Researcher: The target is a bacterial nucleotidyltransferase domain-containing protein, with this sequence: MNFGLTESDLRYIVNTIKSYGEIDKAVIFGSRAKGTFRRGSDIDIAIYGDKVTFDTVTSLHAKLEEEGPLPYFVDIIDFTHLDHEALKDHIHRVGKVIYEQHA

The starting antibody Fv, with heavy (HC) and light (LC) chains each numbered sequentially, is: VH: EVKLEESGGGLVQAGGSMKLSCVASGFTFSYYAMNWVRQSPEKGLEWVAEIRTKKRSYATHYAESVKGRFSISRDDSRSTVYLQMNNLRAEDTGIYYCTRSVHAYFYIPVYWGQGTSVTVSS VL: DIVLTQSPASLAVSPGQRATISCRPSESLSPREDLGFNWFQQKPGQPPKLLIYAATQRYSGVPARFTGSGSGTDFSLNIHPMEEDDIAMYFCQQSVRTPYTFGGGTKLEIK

Folding the sequences together gives this model.
Amino acid sequence: MNFGLTESDLRYIVNTIKSYGEIDKAVIFGSRAKGTFRRGSDIDIAIYGDKVTFDTVTSLHAKLEEEGPLPYFVDIIDFTHLDHEALKDHIHRVGKVIYEQHA
Amino acid sequence: EVKLEESGGGLVQAGGSMKLSCVASGFTFSYYAMNWVRQSPEKGLEWVAEIRTKKRSYATHYAESVKGRFSISRDDSRSTVYLQMNNLRAEDTGIYYCTRSVHAYFYIPVYWGQGTSVTVSS
Amino acid sequence: DIVLTQSPASLAVSPGQRATISCRPSESLSPREDLGFNWFQQKPGQPPKLLIYAATQRYSGVPARFTGSGSGTDFSLNIHPMEEDDIAMYFCQQSVRTPYTFGGGTKLEIK
Repeated sequence: MNFGLTESDLRYIVNTIKSYGEIDKAVIFGSRAKGTFRRGSDIDIAIYGDKVTFDTVTSLHAKLEEEGPLPYFVDIIDFTHLDHEALKDHIHRVGKVIYEQHA
Repeated sequence: EVKLEESGGGLVQAGGSMKLSCVASGFTFSYYAMNWVRQSPEKGLEWVAEIRTKKRSYATHYAESVKGRFSISRDDSRSTVYLQMNNLRAEDTGIYYCTRSVHAYFYIPVYWGQGTSVTVSS
Repeated sequence: DIVLTQSPASLAVSPGQRATISCRPSESLSPREDLGFNWFQQKPGQPPKLLIYAATQRYSGVPARFTGSGSGTDFSLNIHPMEEDDIAMYFCQQSVRTPYTFGGGTKLEIK
């Protein structure tokens, strides 16, 4: 399952996330996880890890949205430190794991 | 270390023009949207303009109070953002900050320069 | 435009006590849009510094005595216990949509 992304785009996302030692797990959520996406839908990613920081989130966002080849807008959510229960519930319900360190 | 250094401010007569510059270092300038924010005692902090990255076609946005008079631009090869200010008014007086926004759910102006002072006299 | 109405304009608090600053957007932010609400601190002669982002999240290095809360049309910054280092101007700010806007500011002093 590639969430409406090309294999190379998904590989770019996962490989970029892998470069961060502080990220333990990453999950796609939103329309791409639900299968309700359109062409050009955003890519919504939740990342997990006790050592994830503001700089983790903001640099990963820049790498995925600005540096790389992706033609999409990207949203990065620090799930571990997020204080927003409705969004956490959504991610738990619909999220699909795309990366897990040591899994 | 992220550093932003504004220059080009000073005294200018109403109706005049002035160009501000902001030189950036400590990060890959071309990957980040840049903004100008100004501050005065009368109006407080006011966002002025935004310029996006090359990947976003250098898209620009302006506060209504400056549309048609101000122009934001950037030179990625010099890591510099500019604000061309034309037809200046007394209400444009203030400290002008260059900011770098980062994205955490929304764009946040996290990094600020020390500012450059602009005084528009009548 | 989203106008941010901040209150009070000035506040004096004894050391060790609680300071509370209110900010009300002119339109209700949705639950996702609450994440575009931020708080800044500005000391004399310095640019603003980020304190709280996404309504409730402390920026790196911000002490635990700073707490952001609220949603929709009512947001608060709480400082407890108040310390002398916290004497500054405080601004709320929204990044939800252009024009990005700031509150009018609150001057916080030691009583």

Modeller: Every structure and binding outcome here comes from computation, not measurement.

Researcher: What happens with HC R56Y and HC Y107F?

Modeller: The variant is predicted to bind much more weakly. In CDR-H2, R56 forms salt bridges with E65 and E66 on a target helix. Tyrosine hydrogen-bonds to E65 but cannot pair charges, while F107 in CDR-H3 lacks the hydroxyl that also reaches that glutamate. Either loss could contribute.

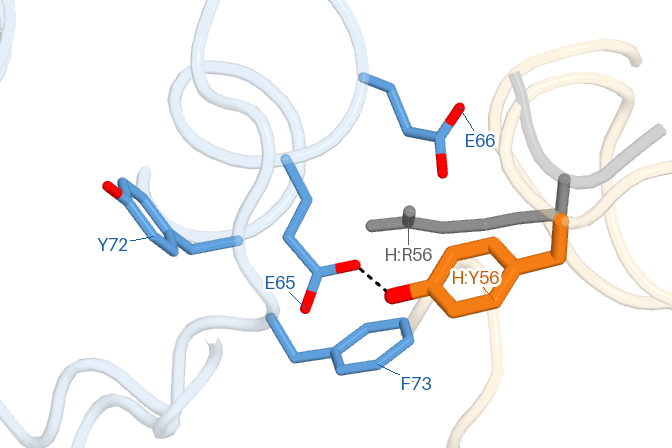
HC R56Y near target E65, E66 and F73, with the old side chain gray, the new one orange and target residues blue. Throughout, dashed lines are the polar contacts of just the one model drawn; the text counts only contacts that most of the models share.

Researcher: And HC K55R with HC R56F?

Modeller: The modelled interface deteriorates. Arginine at 55 preserves lysine's hydrogen bonds to the target backbone at E65, G68 and L70, but stops packing against E66. F56 retains only the contact with target F73. The neighboring positive charge apparently cannot make up for the lost salt bridges.

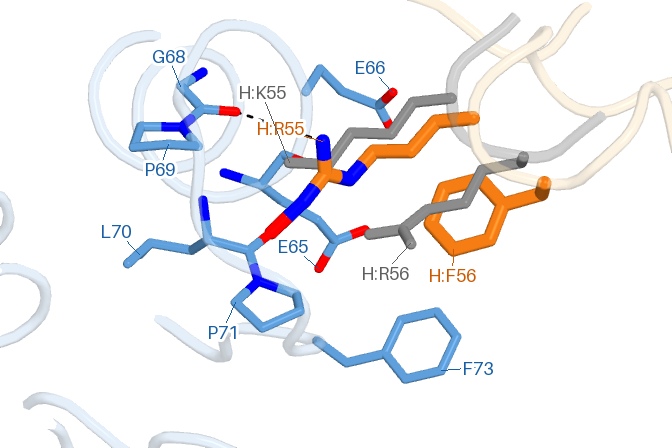
HC K55R and R56F beside target E65, E66, G68, L70 and F73.

Researcher: What about LC R32K and LC Y59M?

Modeller: They are predicted to be harmless, with no clear gain. In CDR-L1, lysine keeps arginine's salt bridge to target D75 and adds one to D44, both strand residues. In CDR-L2, methionine takes over tyrosine's packing against target F54, though HC I108 loses touch with that ring.

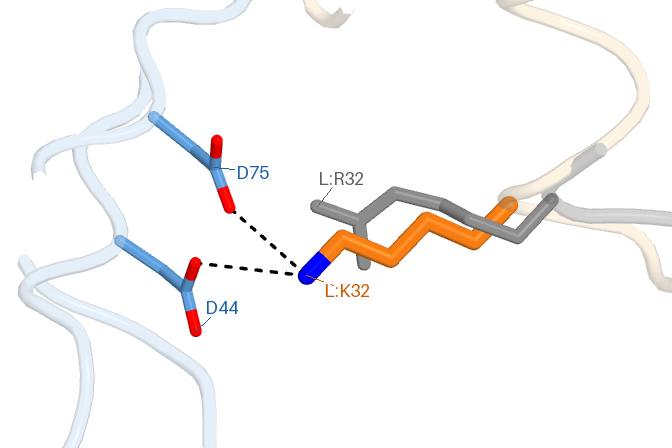
LC R32K with target D44 and D75.

Researcher: Suppose HC R56F comes with HC Y105V.

Modeller: That is expected to be a weaker binder. V105 in CDR-H3 still rests against target I77 and also meets D75. F56 lies against target E65 and F73 without salt bridges, which again suggests that packing is a poor substitute for charge there.

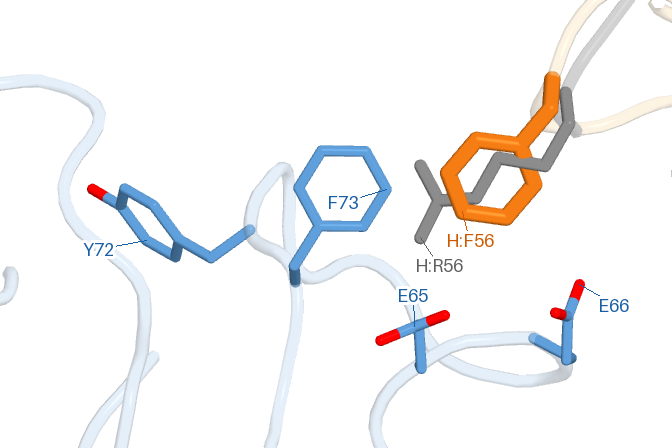
HC R56F beside target E65, E66 and F73.

Researcher: How do HC Y31K and LC T56K fare?

Modeller: Predicted binding is essentially unchanged. Y31 in CDR-H1 contacts target E66 and E67, whereas lysine keeps only E67. LC position 56 just grazes target D83 either way. Neither lysine forms a salt bridge, despite the acids nearby.

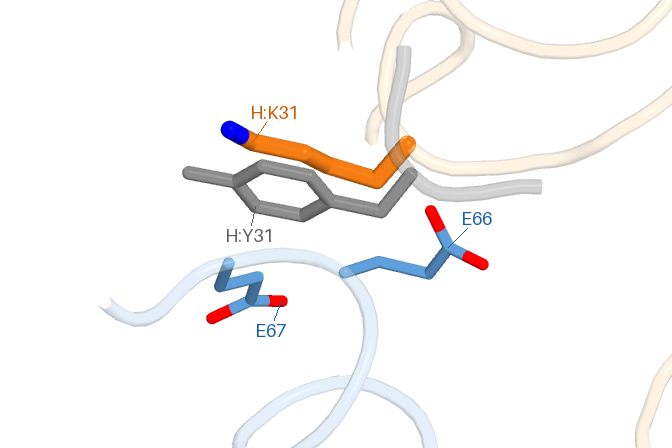
HC Y31K near target E66 and E67.

Researcher: And LC T56K with HC Y105F?

Modeller: The pair is predicted to be neutral. F105 keeps the contact with target I77 and adds D75, so the tyrosine hydroxyl seems dispensable. LC K56 now leans on target D83, and LC Q57 hydrogen-bonds to that residue's backbone, without evident benefit.

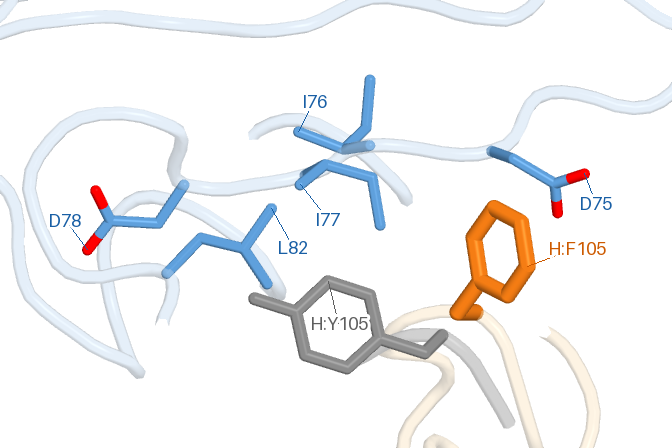
HC Y105F near target D75, I76 and I77.

Researcher: What does HC Y31N do alongside LC R32K?

Modeller: This variant is predicted to bind worse. N31 keeps target E67 but lets go of E66, and K32 again bridges target D44 and D75. Similar contacts appear in the neutral variants, so they don't explain the decline.

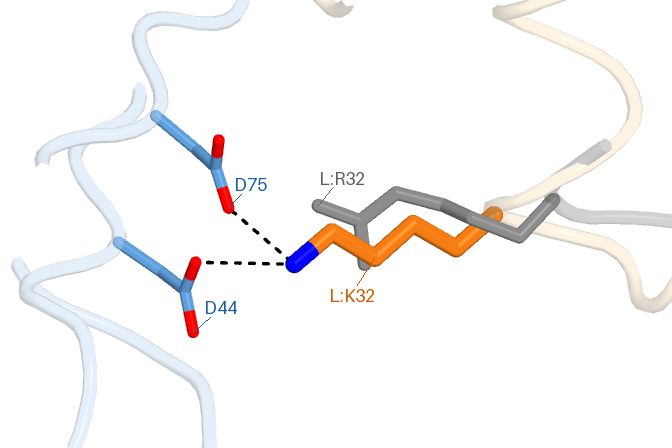
LC R32K beside target D44 and D75.

Researcher: What about HC A104E and LC Y53A?

Modeller: Together they are predicted to be very harmful. Both original residues pack against F54 on a target helix, as do their replacements. E104 in CDR-H3 adds contact with target V57 and a backbone hydrogen bond to I76. However, it brings a charge into hydrophobic surroundings, while the LC framework loses an aromatic ring. Either could be costly.

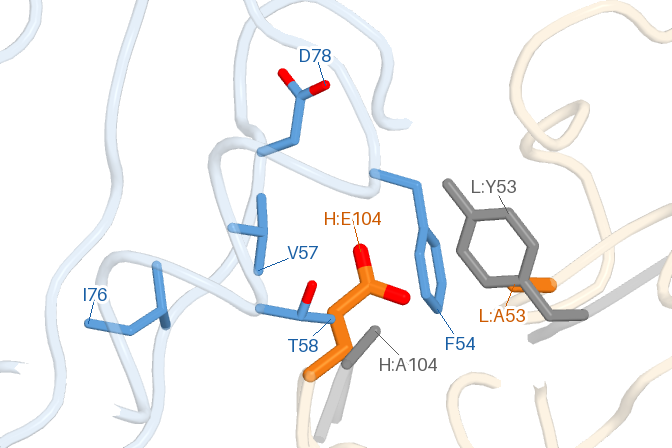
HC A104E and LC Y53A around target F54, V57 and I76.

Researcher: And HC K55I with HC R56F?

Modeller: The modelled interface deteriorates sharply. Isoleucine touches target E66 but cannot donate lysine's hydrogen bonds to the backbone of E65, G68 and L70. F56 again forfeits the salt bridges. Removing both positive charges from this acidic patch plausibly explains the larger drop.

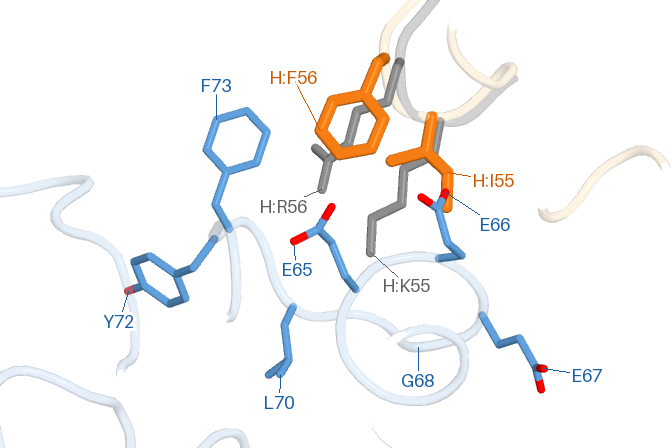
HC K55I and R56F near target E65, E66, G68, L70 and F73.

Researcher: How about HC R52M and HC T53D?

Modeller: They are predicted to bind more weakly. Position 52 in CDR-H2 has no consistent target contact as either residue. T53 hydrogen-bonds to target E66, whereas aspartate puts a negative charge close to both E65 and E66. Repulsion is a likely cause, though the changes aren't separated.

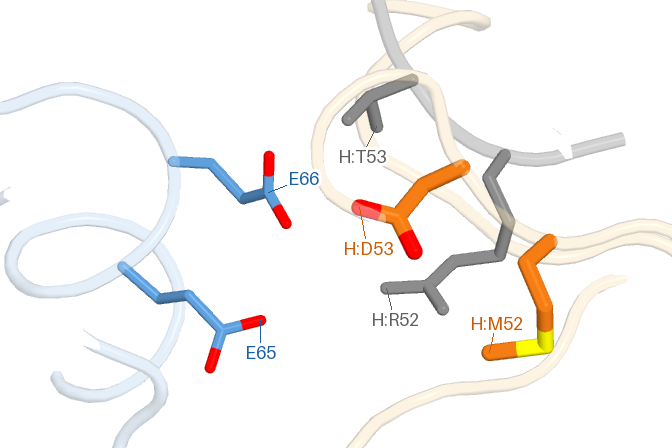
HC T53D and R52M with target E65 and E66.

Researcher: What comes of HC R56S with LC Q57K?

Modeller: A weaker binder is expected. K57 in CDR-L2 preserves glutamine's hydrogen bond to the backbone of target H81. The short serine loses the salt bridges and only brushes target F73. Every variant replacing HC R56 has declined, which points to the arginine, though it never changes alone.

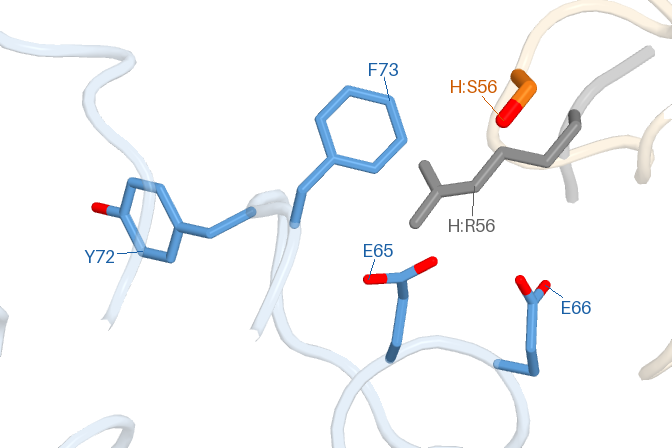
HC R56S near target E65, E66 and F73.

Researcher: And LC P31L with LC L35N?

Modeller: That variant is predicted to bind far worse. In the reference, both CDR-L1 residues pack against H84 in a target loop, and P31 also hydrogen-bonds to it through its backbone. The variant has no reliable modelled pose, so its contacts are unknown.

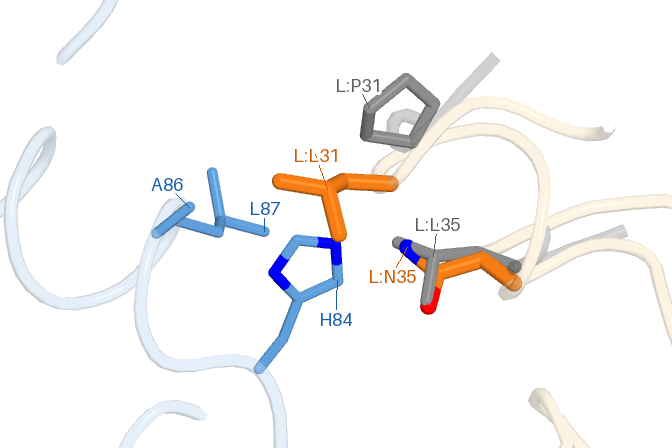
LC P31L and L35N with target H84 and L87.

Researcher: What if those positions take LC P31S and LC L35D?

Modeller: The pair is predicted to be severely harmful, again with no dependable pose. Both variants remove a proline that may shape the loop and turn a hydrophobic leucine polar. Either could unsettle the fit against target H84.

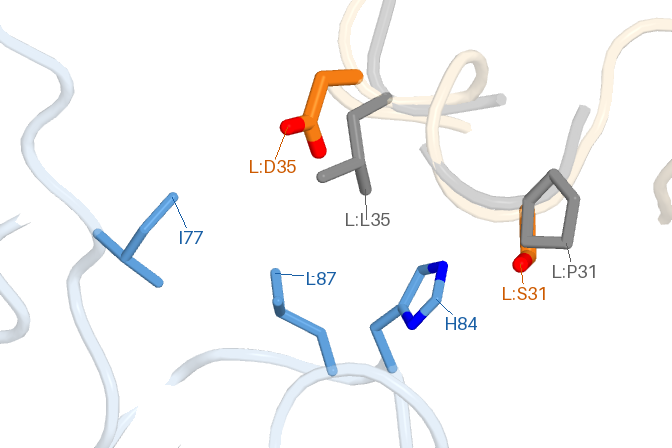
LC L35D and P31S laid onto the reference pose, near target I77, H84 and L87.

Researcher: How does HC Y31N fare with HC Y107E?

Modeller: It is predicted to bind about as well as the reference. N31 contacts target E66 and hydrogen-bonds to E67. E107 loses tyrosine's hydrogen bond to target E65 and finds no lasting partner, so that bond appears not to be essential.

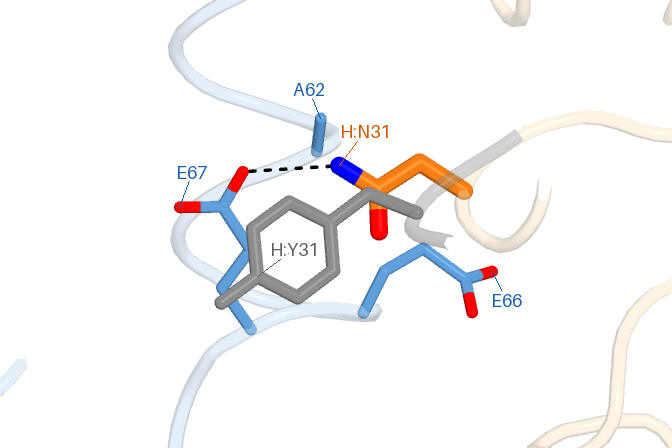
HC Y31N near target A62, E66 and E67.

Researcher: What about HC H103R and LC Q57S?

Modeller: The modelled interface improves, and this variant becomes the reference. H103 in CDR-H3 packs against and hydrogen-bonds to target H61. Arginine keeps the packing, bonds to H61 through its own backbone, and reaches target D75 for a salt bridge. S57 gives up the hydrogen bond to target H81. The long, positive side chain is a plausible source of the gain, but both changes carry forward.

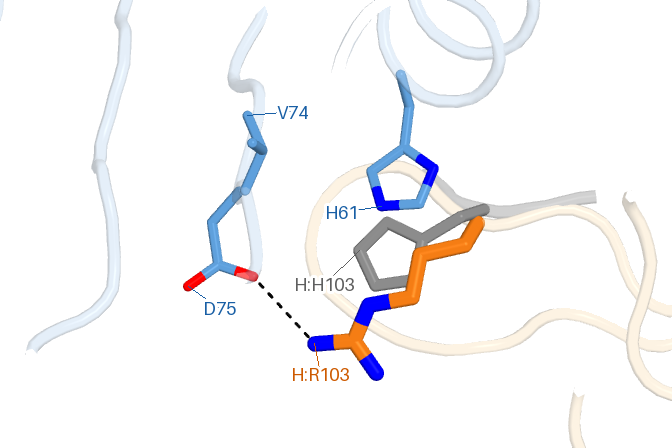
HC H103R with target H61 and D75.

Researcher: On that reference, what do LC R32M and LC Y59D do?

Modeller: They are predicted to make little difference. In this reference, R32 forms a salt bridge with target D44 and a hydrogen bond with H90. Methionine trades those for hydrophobic contact with target F29 and L87, while D59 hardly reaches target F54. A gain and a loss might cancel, or both changes may be mild.

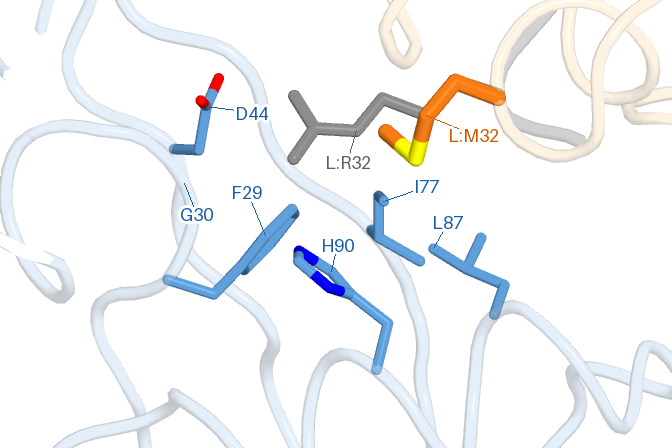
LC R32M among target F29, D44, L87 and H90.

Researcher: And HC V102L with LC P31I?

Modeller: The variant is predicted to bind more weakly. V102 in CDR-H3 sits against target F54 and T58. Leucine keeps T58 but shifts from F54 toward H61 and A62, and HC R103 loses its hold on H61, which suggests crowding. I31 packs against target H84 and L87 but lacks proline's backbone hydrogen bond, so it may share the blame.

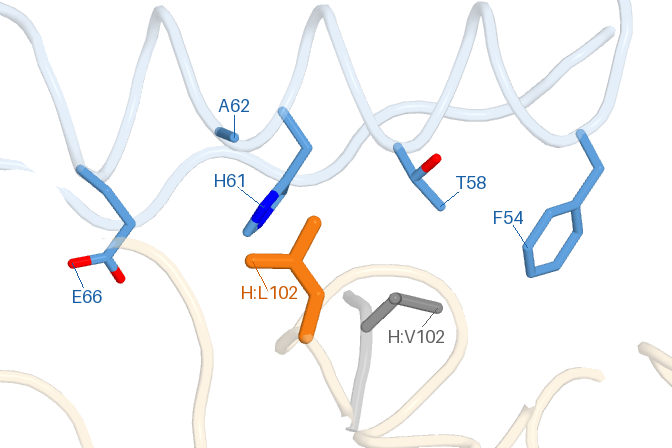
HC V102L near target F54, T58, H61 and A62.

Researcher: What happens with LC R32W and LC Y59M?

Modeller: This variant is predicted to bind more tightly and becomes the reference. Tryptophan replaces arginine's polar contacts with packing against target F29, I77, L87, H90 and I91, while M59 stays against target F54. The broad ring probably suits this largely hydrophobic pocket. Y59M also appears in a neutral variant, which points toward tryptophan without isolating its effect.

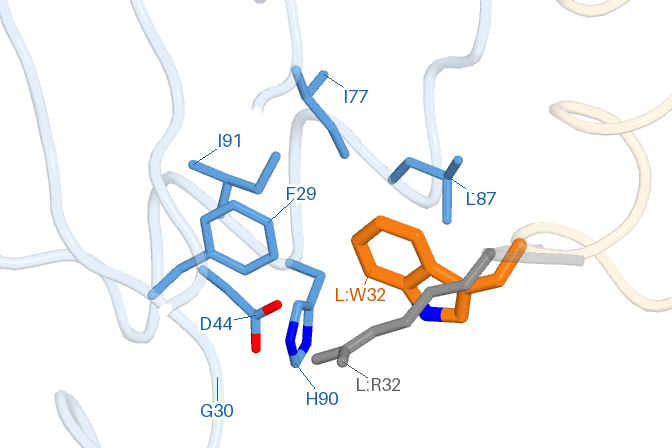
LC R32W among target F29, I77, L87, H90 and I91.

Researcher: Which design comes out best overall?

Modeller: That one, carrying HC H103R and LC R32W, Q57S and Y59M. It has a confidently modelled interface and is predicted to bind better than the start. Its sequence is: VH: EVKLEESGGGLVQAGGSMKLSCVASGFTFSYYAMNWVRQSPEKGLEWVAEIRTKKRSYATHYAESVKGRFSISRDDSRSTVYLQMNNLRAEDTGIYYCTRSVRAYFYIPVYWGQGTSVTVSS VL: DIVLTQSPASLAVSPGQRATISCRPSESLSPWEDLGFNWFQQKPGQPPKLLIYAATSRMSGVPARFTGSGSGTDFSLNIHPMEEDDIAMYFCQQSVRTPYTFGGGTKLEIK

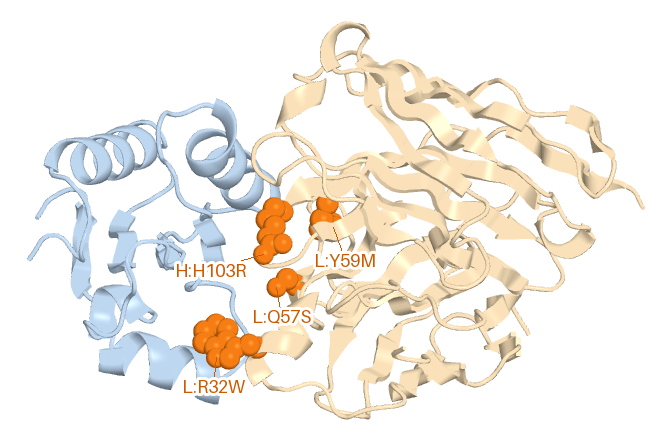
The final complex, with the target pale blue, the binder pale orange and side chains that differ from the start as orange spheres.

Researcher: So what does this target want from a binder?

Modeller: At target E65 and E66, the predictions favor positive charges and hydrogen-bond donors: HC K55 and R56, supported by the uncharged T53. They also favor a long, positive side chain at HC 103 reaching target D75.

Elsewhere they favor hydrophobic packing. HC V102, I108 and V110 and LC Y53 and M59 surround target F54. A large aromatic at LC 32 suits the pocket by target F29, I77 and I91, with LC P31 and L35 retained beside target H84 and L87.

The predictions argue against replacing HC R56, putting acids at HC 53 or 104, shrinking LC Y53, enlarging HC V102, or replacing LC P31 and L35. Because every variant pairs two changes, these preferences for individual positions remain inferences.